The target, an OmpR-family DNA-binding response regulator from Brevundimonas (possibly a single domain): MENYLAAILTPAGKRRLDLTLTEFRILAHMVRTPLRVFSRSEIMQACFPNQSVLERTIDSHVSHLRRKLDAADAAGLLTNVRGVGYRLEAEV

The starting binder, a 118-residue nanobody: EVQLQESGGGLVQAGGSLRLSCAASGSTFSYFIMGWYRQAPGKQREVVAVIAHDGSTNYVDSVKGRFTISRDNAKNTVYLQMNSLKPEDTAVYYCNVLEIGGSYNGEWGKGTLVTVSS

The site combines a target strand, N3 to L9, with a helical surface carrying F24, L27, A28, V31 and R32. The binder's CDR1 and CDR3 loops form backbone hydrogen bonds along the strand, CDR2 meets target Y4 and F24, and framework D61 pairs with target R32. Numbering is sequential along each chain, not by antibody convention.

All structures here are computer models, and all binding outcomes are predictions drawn from them. Each variant mutates the binder and is compared with the template, the best design so far.

With F32Y in CDR1 and E99F and I100N in CDR3, predicted binding is sharply reduced, and the model cannot place the binder reliably. In the template, F32 touches target L5, E99 forms a salt bridge with target K14, and I100 nestles against target I8, L27 and L77. Losing the charge pair or putting polar asparagine among those greasy side chains could each be costly.

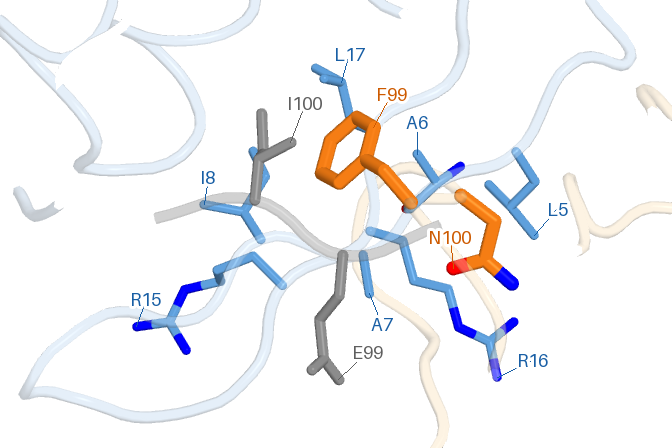
I100N and E99F overlaid on the template pose near target A6, A7 and I8, with old side chains gray, new ones orange and target residues blue. Dashes in these pictures mark polar contacts in a single prediction; only those that persist from model to model count as bonds in the text.

Y31F in CDR1 with G102L in CDR3 ranks far worse. F31 keeps its backbone bond to target L5 and adds side-chain contact there. L102 reaches target V92 but loses glycine's backbone bond to A90, while binder L98 parts from target V31. The new hydrophobic contacts apparently fail to offset these losses.

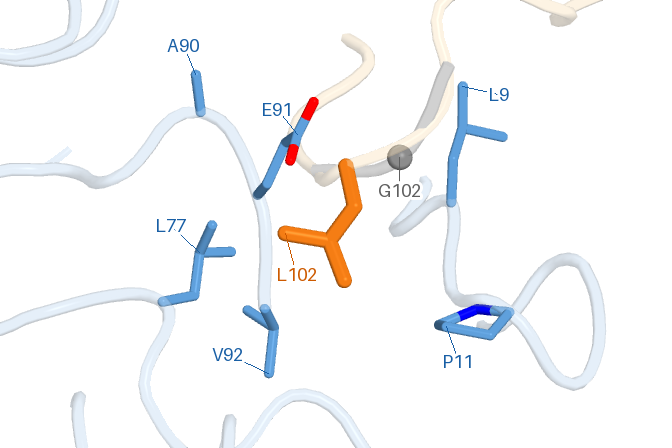
G102L near target A90, E91 and V92.

F32Y with G102W is predicted to be tolerated, ranking about level with the template, which stays. Y32 adds target A6 to its L5 contact. W102 gives up the A90 bond and lies against target A74 through L77. There is evidently room for a large ring here, and the added contacts may compensate for the bond.

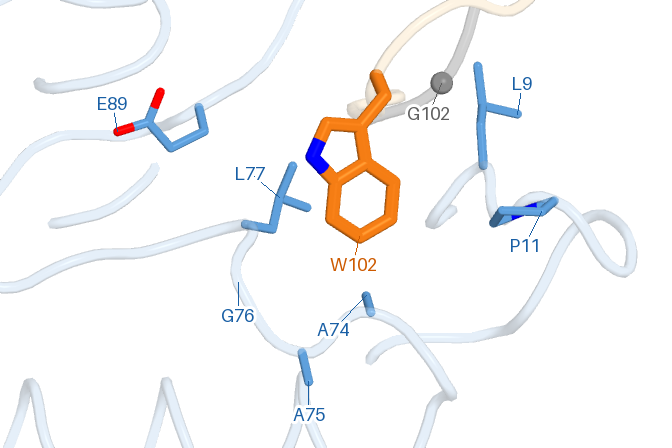
G102W beside target A74, A75, G76 and L77.

The combination of I33M, L98Y and I100M scores far below the template, with no dependable binding geometry. All three positions normally pair backbone bonds with hydrophobic contact: I33 against target Y4, L5 and F24, and L98 against A6 and V31. Flexible methionines and a bulky tyrosine may fit these spaces poorly.

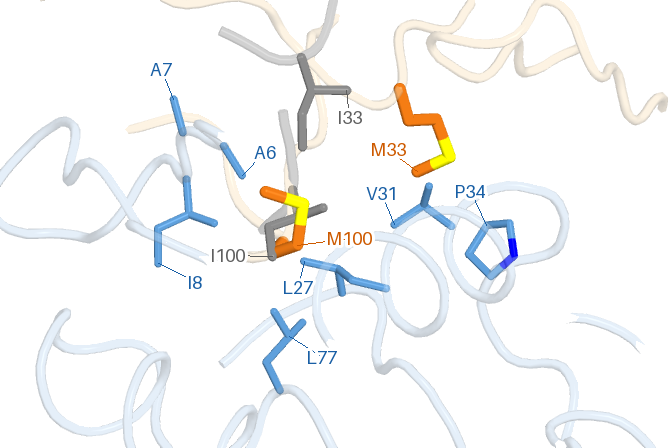
I100M and I33M with target I8, L27 and L77.

Predicted affinity is much lower for Y31L, I33W and N105V, and the binder's placement becomes uncertain. Y31 contributes a backbone bond to target L5, while N105 in CDR3 only grazes L9. Tryptophan crowding the space that I33 fills is a plausible cause, though not an isolated one.

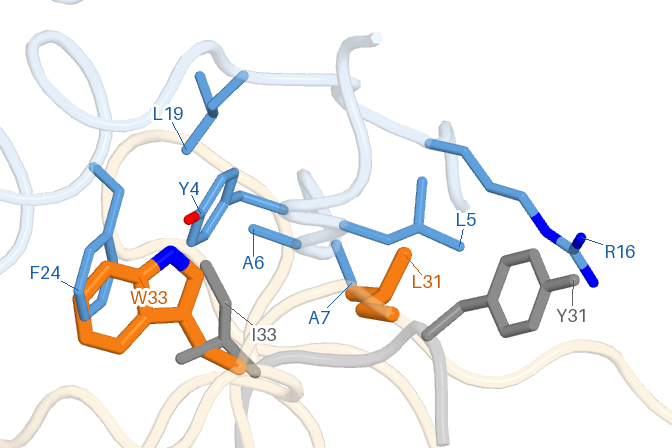
I33W and Y31L on the template pose, near target Y4, L5 and F24.

Together, I33V, L98Y and G102A are predicted to be very damaging. No reliable complex emerges. Valine shortens the side chain facing target F24, and alanine restricts the backbone that bonds to A90. L98Y has now appeared in two heavy losses, hinting that a ring fits badly beside target A6 and V31.

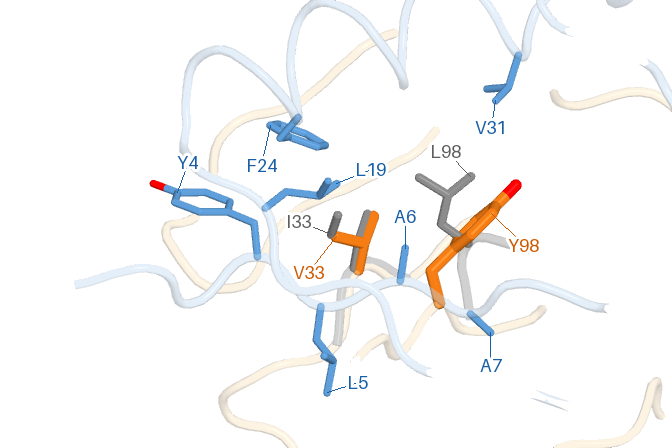
I33V and L98Y on the template pose, near target A6, F24 and V31.

G101H and G106M, both in CDR3, rank much worse and leave the docking unresolved. Both glycines only brush the target, so contacts explain little. The loop may need their flexibility or small size.

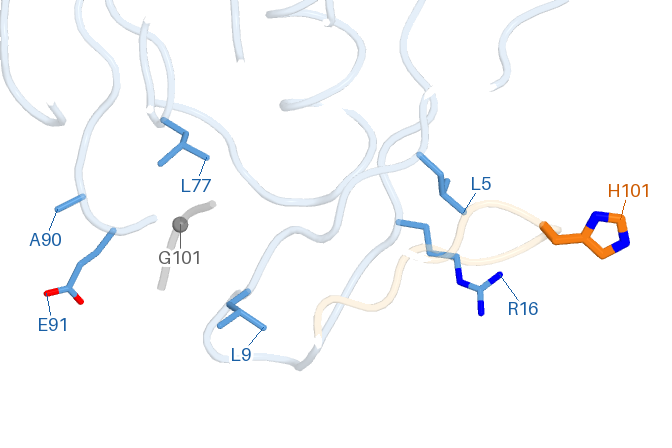
G101H on the template pose, near target L9, L77 and A90.

For L98Q with S103T in CDR3, predicted binding is greatly reduced, again without a trustworthy structure. S103 hardly meets target E91, so the likelier cause is polar glutamine replacing leucine against nonpolar target A6 and V31.

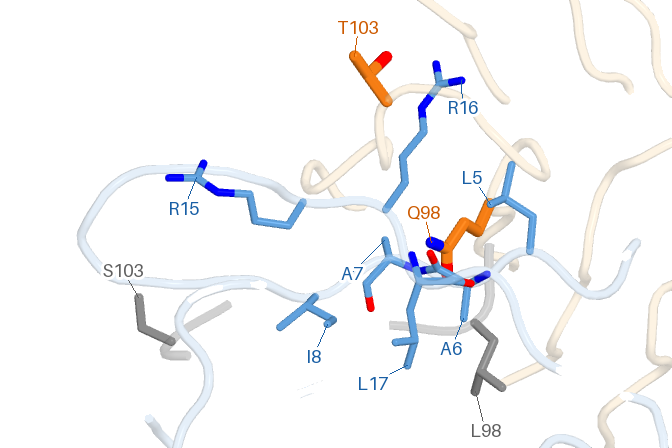
L98Q and S103T on the template pose, with target A6, A7 and I8.

A variant carrying Y31F, D54Y and G106K scores well below the template, and its position on the target is unclear. In CDR2, D54 normally hydrogen-bonds to target Y4, which a large uncharged ring may not reproduce. Y31F and another loss of G106 could also contribute.

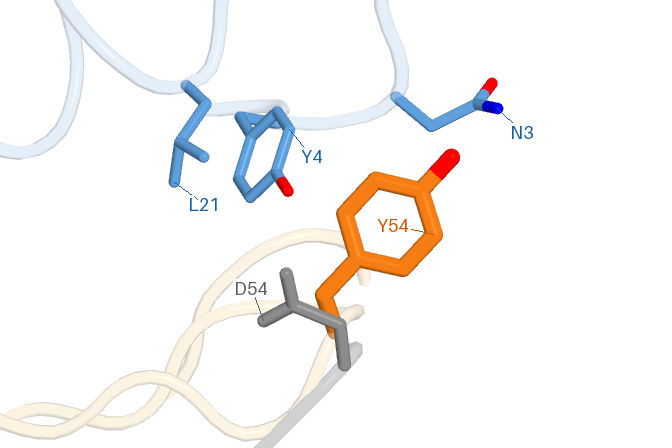
D54Y on the template pose, beside target N3, Y4 and L21.

Y31R, F32Y and Y104L are predicted to be advantageous, and this variant becomes the template. R31 keeps the backbone bond to target L5 and adds side-chain contact, plausibly through its long aliphatic stem. Y32 touches both L5 and A6. Position 104 in CDR3 has no consistent target contact before or after. Fuller coverage of the strand may help, but F31 and Y32 made similar contacts in variants that did not improve, so the cause remains open.

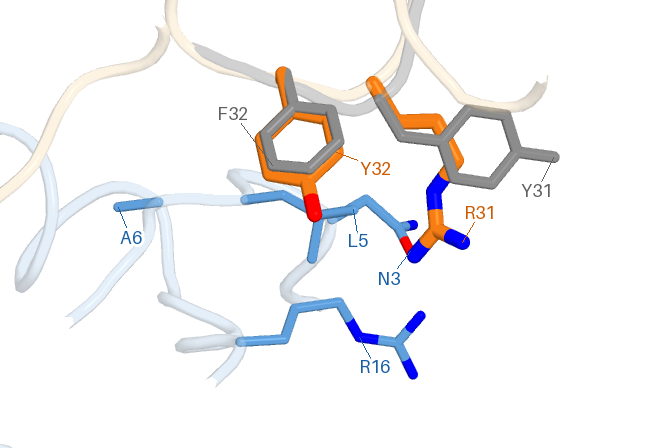
Y31R and F32Y with target N3, L5, A6 and R16.

Against this new template, Y59G in CDR2 with I100G ranks far worse, and the model finds no convincing arrangement. Y59 bonds to target R32 through its backbone, which glycine could in principle still do. Nothing, however, replaces the side chain of I100 among target I8, L27, L77 and L88, probably leaving a cavity.

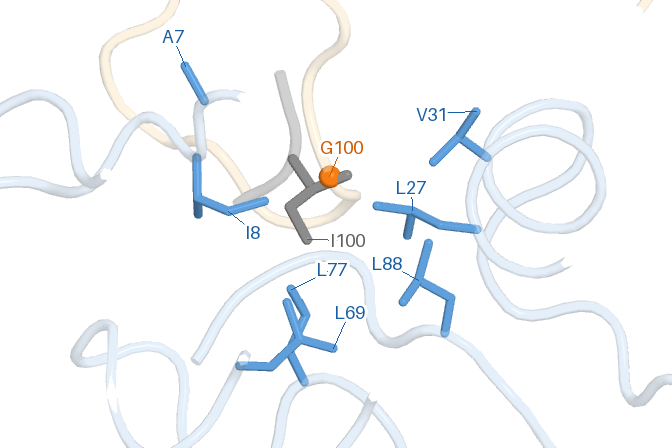
I100G amid target I8, L27, L77 and L88.

R31L, Y32L and G102S give much lower predicted affinity and an undefined binding mode. Both CDR1 residues contacting target L5 change, as does a glycine lightly touching L9 and A90. Leucine retains hydrophobicity, so the length of arginine or the flat ring of tyrosine may matter.

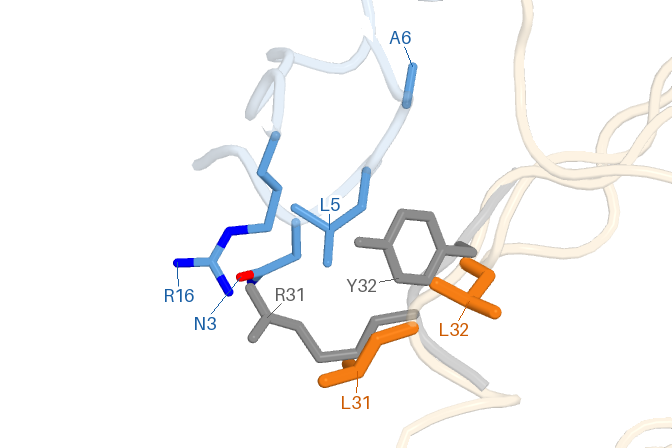
R31L and Y32L on the template pose, near target L5, A6 and R16.

Predicted binding is improved by D54E with Y59I, and both are carried into the template. E54 preserves the hydrogen bond and close contact with target Y4, using an acid one carbon longer. I59 loses the backbone bond to target R32 and only skims it. Glutamate may reach Y4 more comfortably, but the contacts do not explain the gain.

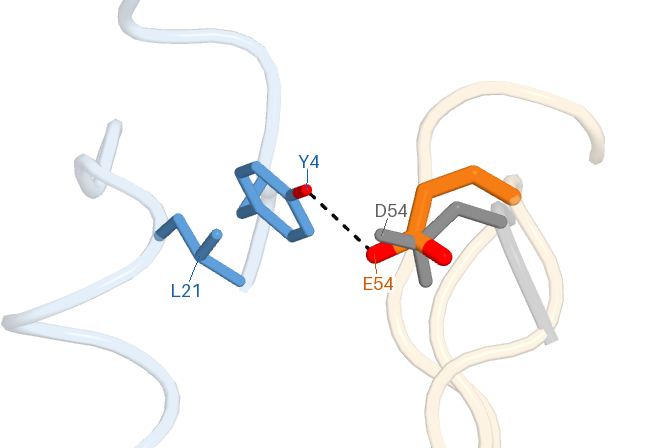
D54E beside target Y4 and L21.

N58D, I100E and N105D are predicted to be highly damaging, yielding no credible complex. In CDR2, N58 touches target A28 and hydrogen-bonds to R32, a role aspartate might manage. The stronger suspect is I100E, which would bury a charge in the hydrophobic pocket around target L27.

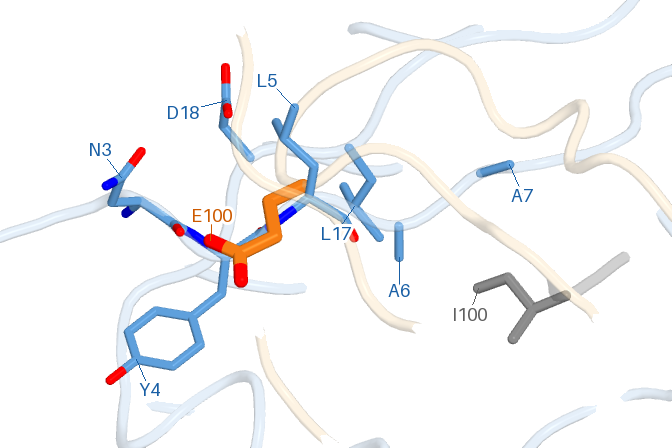
I100E on the template pose, with target L5, A6 and A7.

H53M with N58Q, both in CDR2, scores far below the template. H53 touches target N3 and Y4 and hydrogen-bonds to the N3 backbone; methionine cannot make that bond and contacts E2 instead. Q58 still meets target A28 but loses the R32 bond, and binder L98 again leaves target V31. These polar contacts seem to help seat the nanobody.

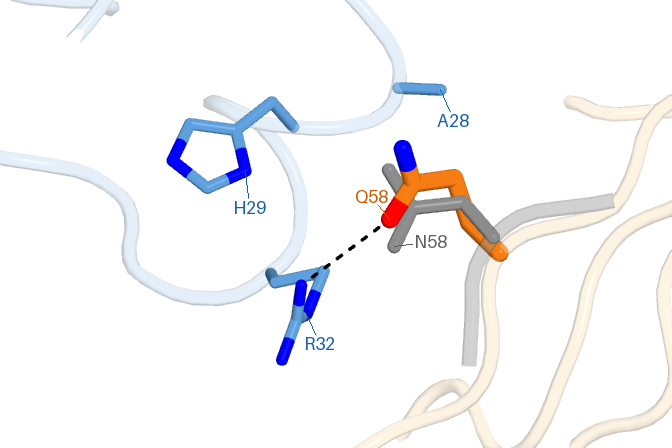
N58Q with target A28, H29 and R32.

With Y32I and E54K, predicted binding is strongly reduced and the docking is uncertain. Isoleucine removes the ring lying against target L5, while lysine reverses the charge beside target Y4 and cannot accept a hydrogen bond. Either could be responsible.

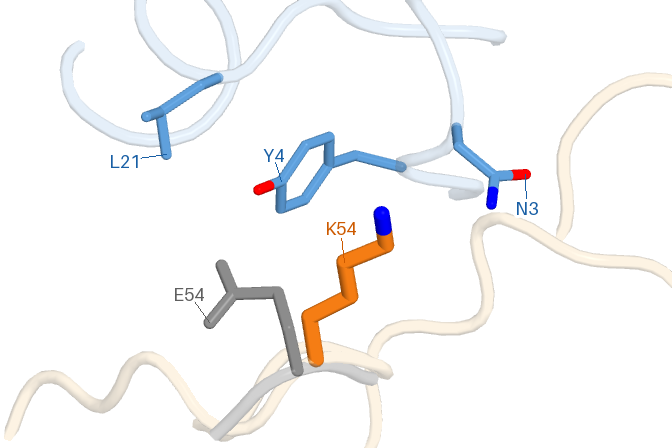
E54K on the template pose, near target N3, Y4 and L21.

The best design overall carries Y31R, F32Y, D54E, Y59I and Y104L: EVQLQESGGGLVQAGGSLRLSCAASGSTFSRYIMGWYRQAPGKQREVVAVIAHEGSTNIVDSVKGRFTISRDNAKNTVYLQMNSLKPEDTAVYYCNVLEIGGSLNGEWGKGTLVTVSS

It ranks better than the start, with a confidently modeled interface. Here binder R31 also hydrogen-bonds to target N3 and forms a salt bridge with D18, although it sits near the like-charged R16.

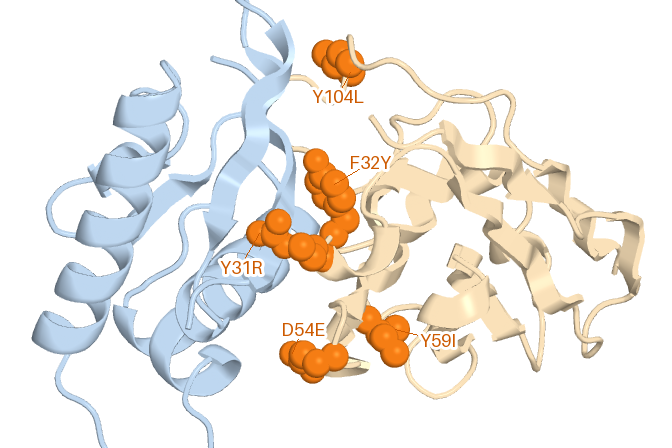
The final complex, target pale blue and binder pale orange, with side chains that differ from the start as orange spheres.

Since mutations always came in groups, individual preferences are inferences. The predictions favor a binder that hydrogen-bonds to the target's backbone at L5, A7 and L9 and fills the neighboring hydrophobic surface with branched aliphatic side chains: I33, L98 and especially the enclosed I100. Around that core, they favor arginine at binder position 31, an aromatic ring at 32, histidine at 53, an acid at 54 for target Y4, and E99 for target K14. Binder N58 and D61 supply partners for target R32.

The predictions argue against polar, charged or resized side chains in the core, against losing the CDR2 hydrogen bonds at 53, 54 and 58, and against replacing the CDR3 glycines, although tryptophan at 102 is tolerated alongside F32Y.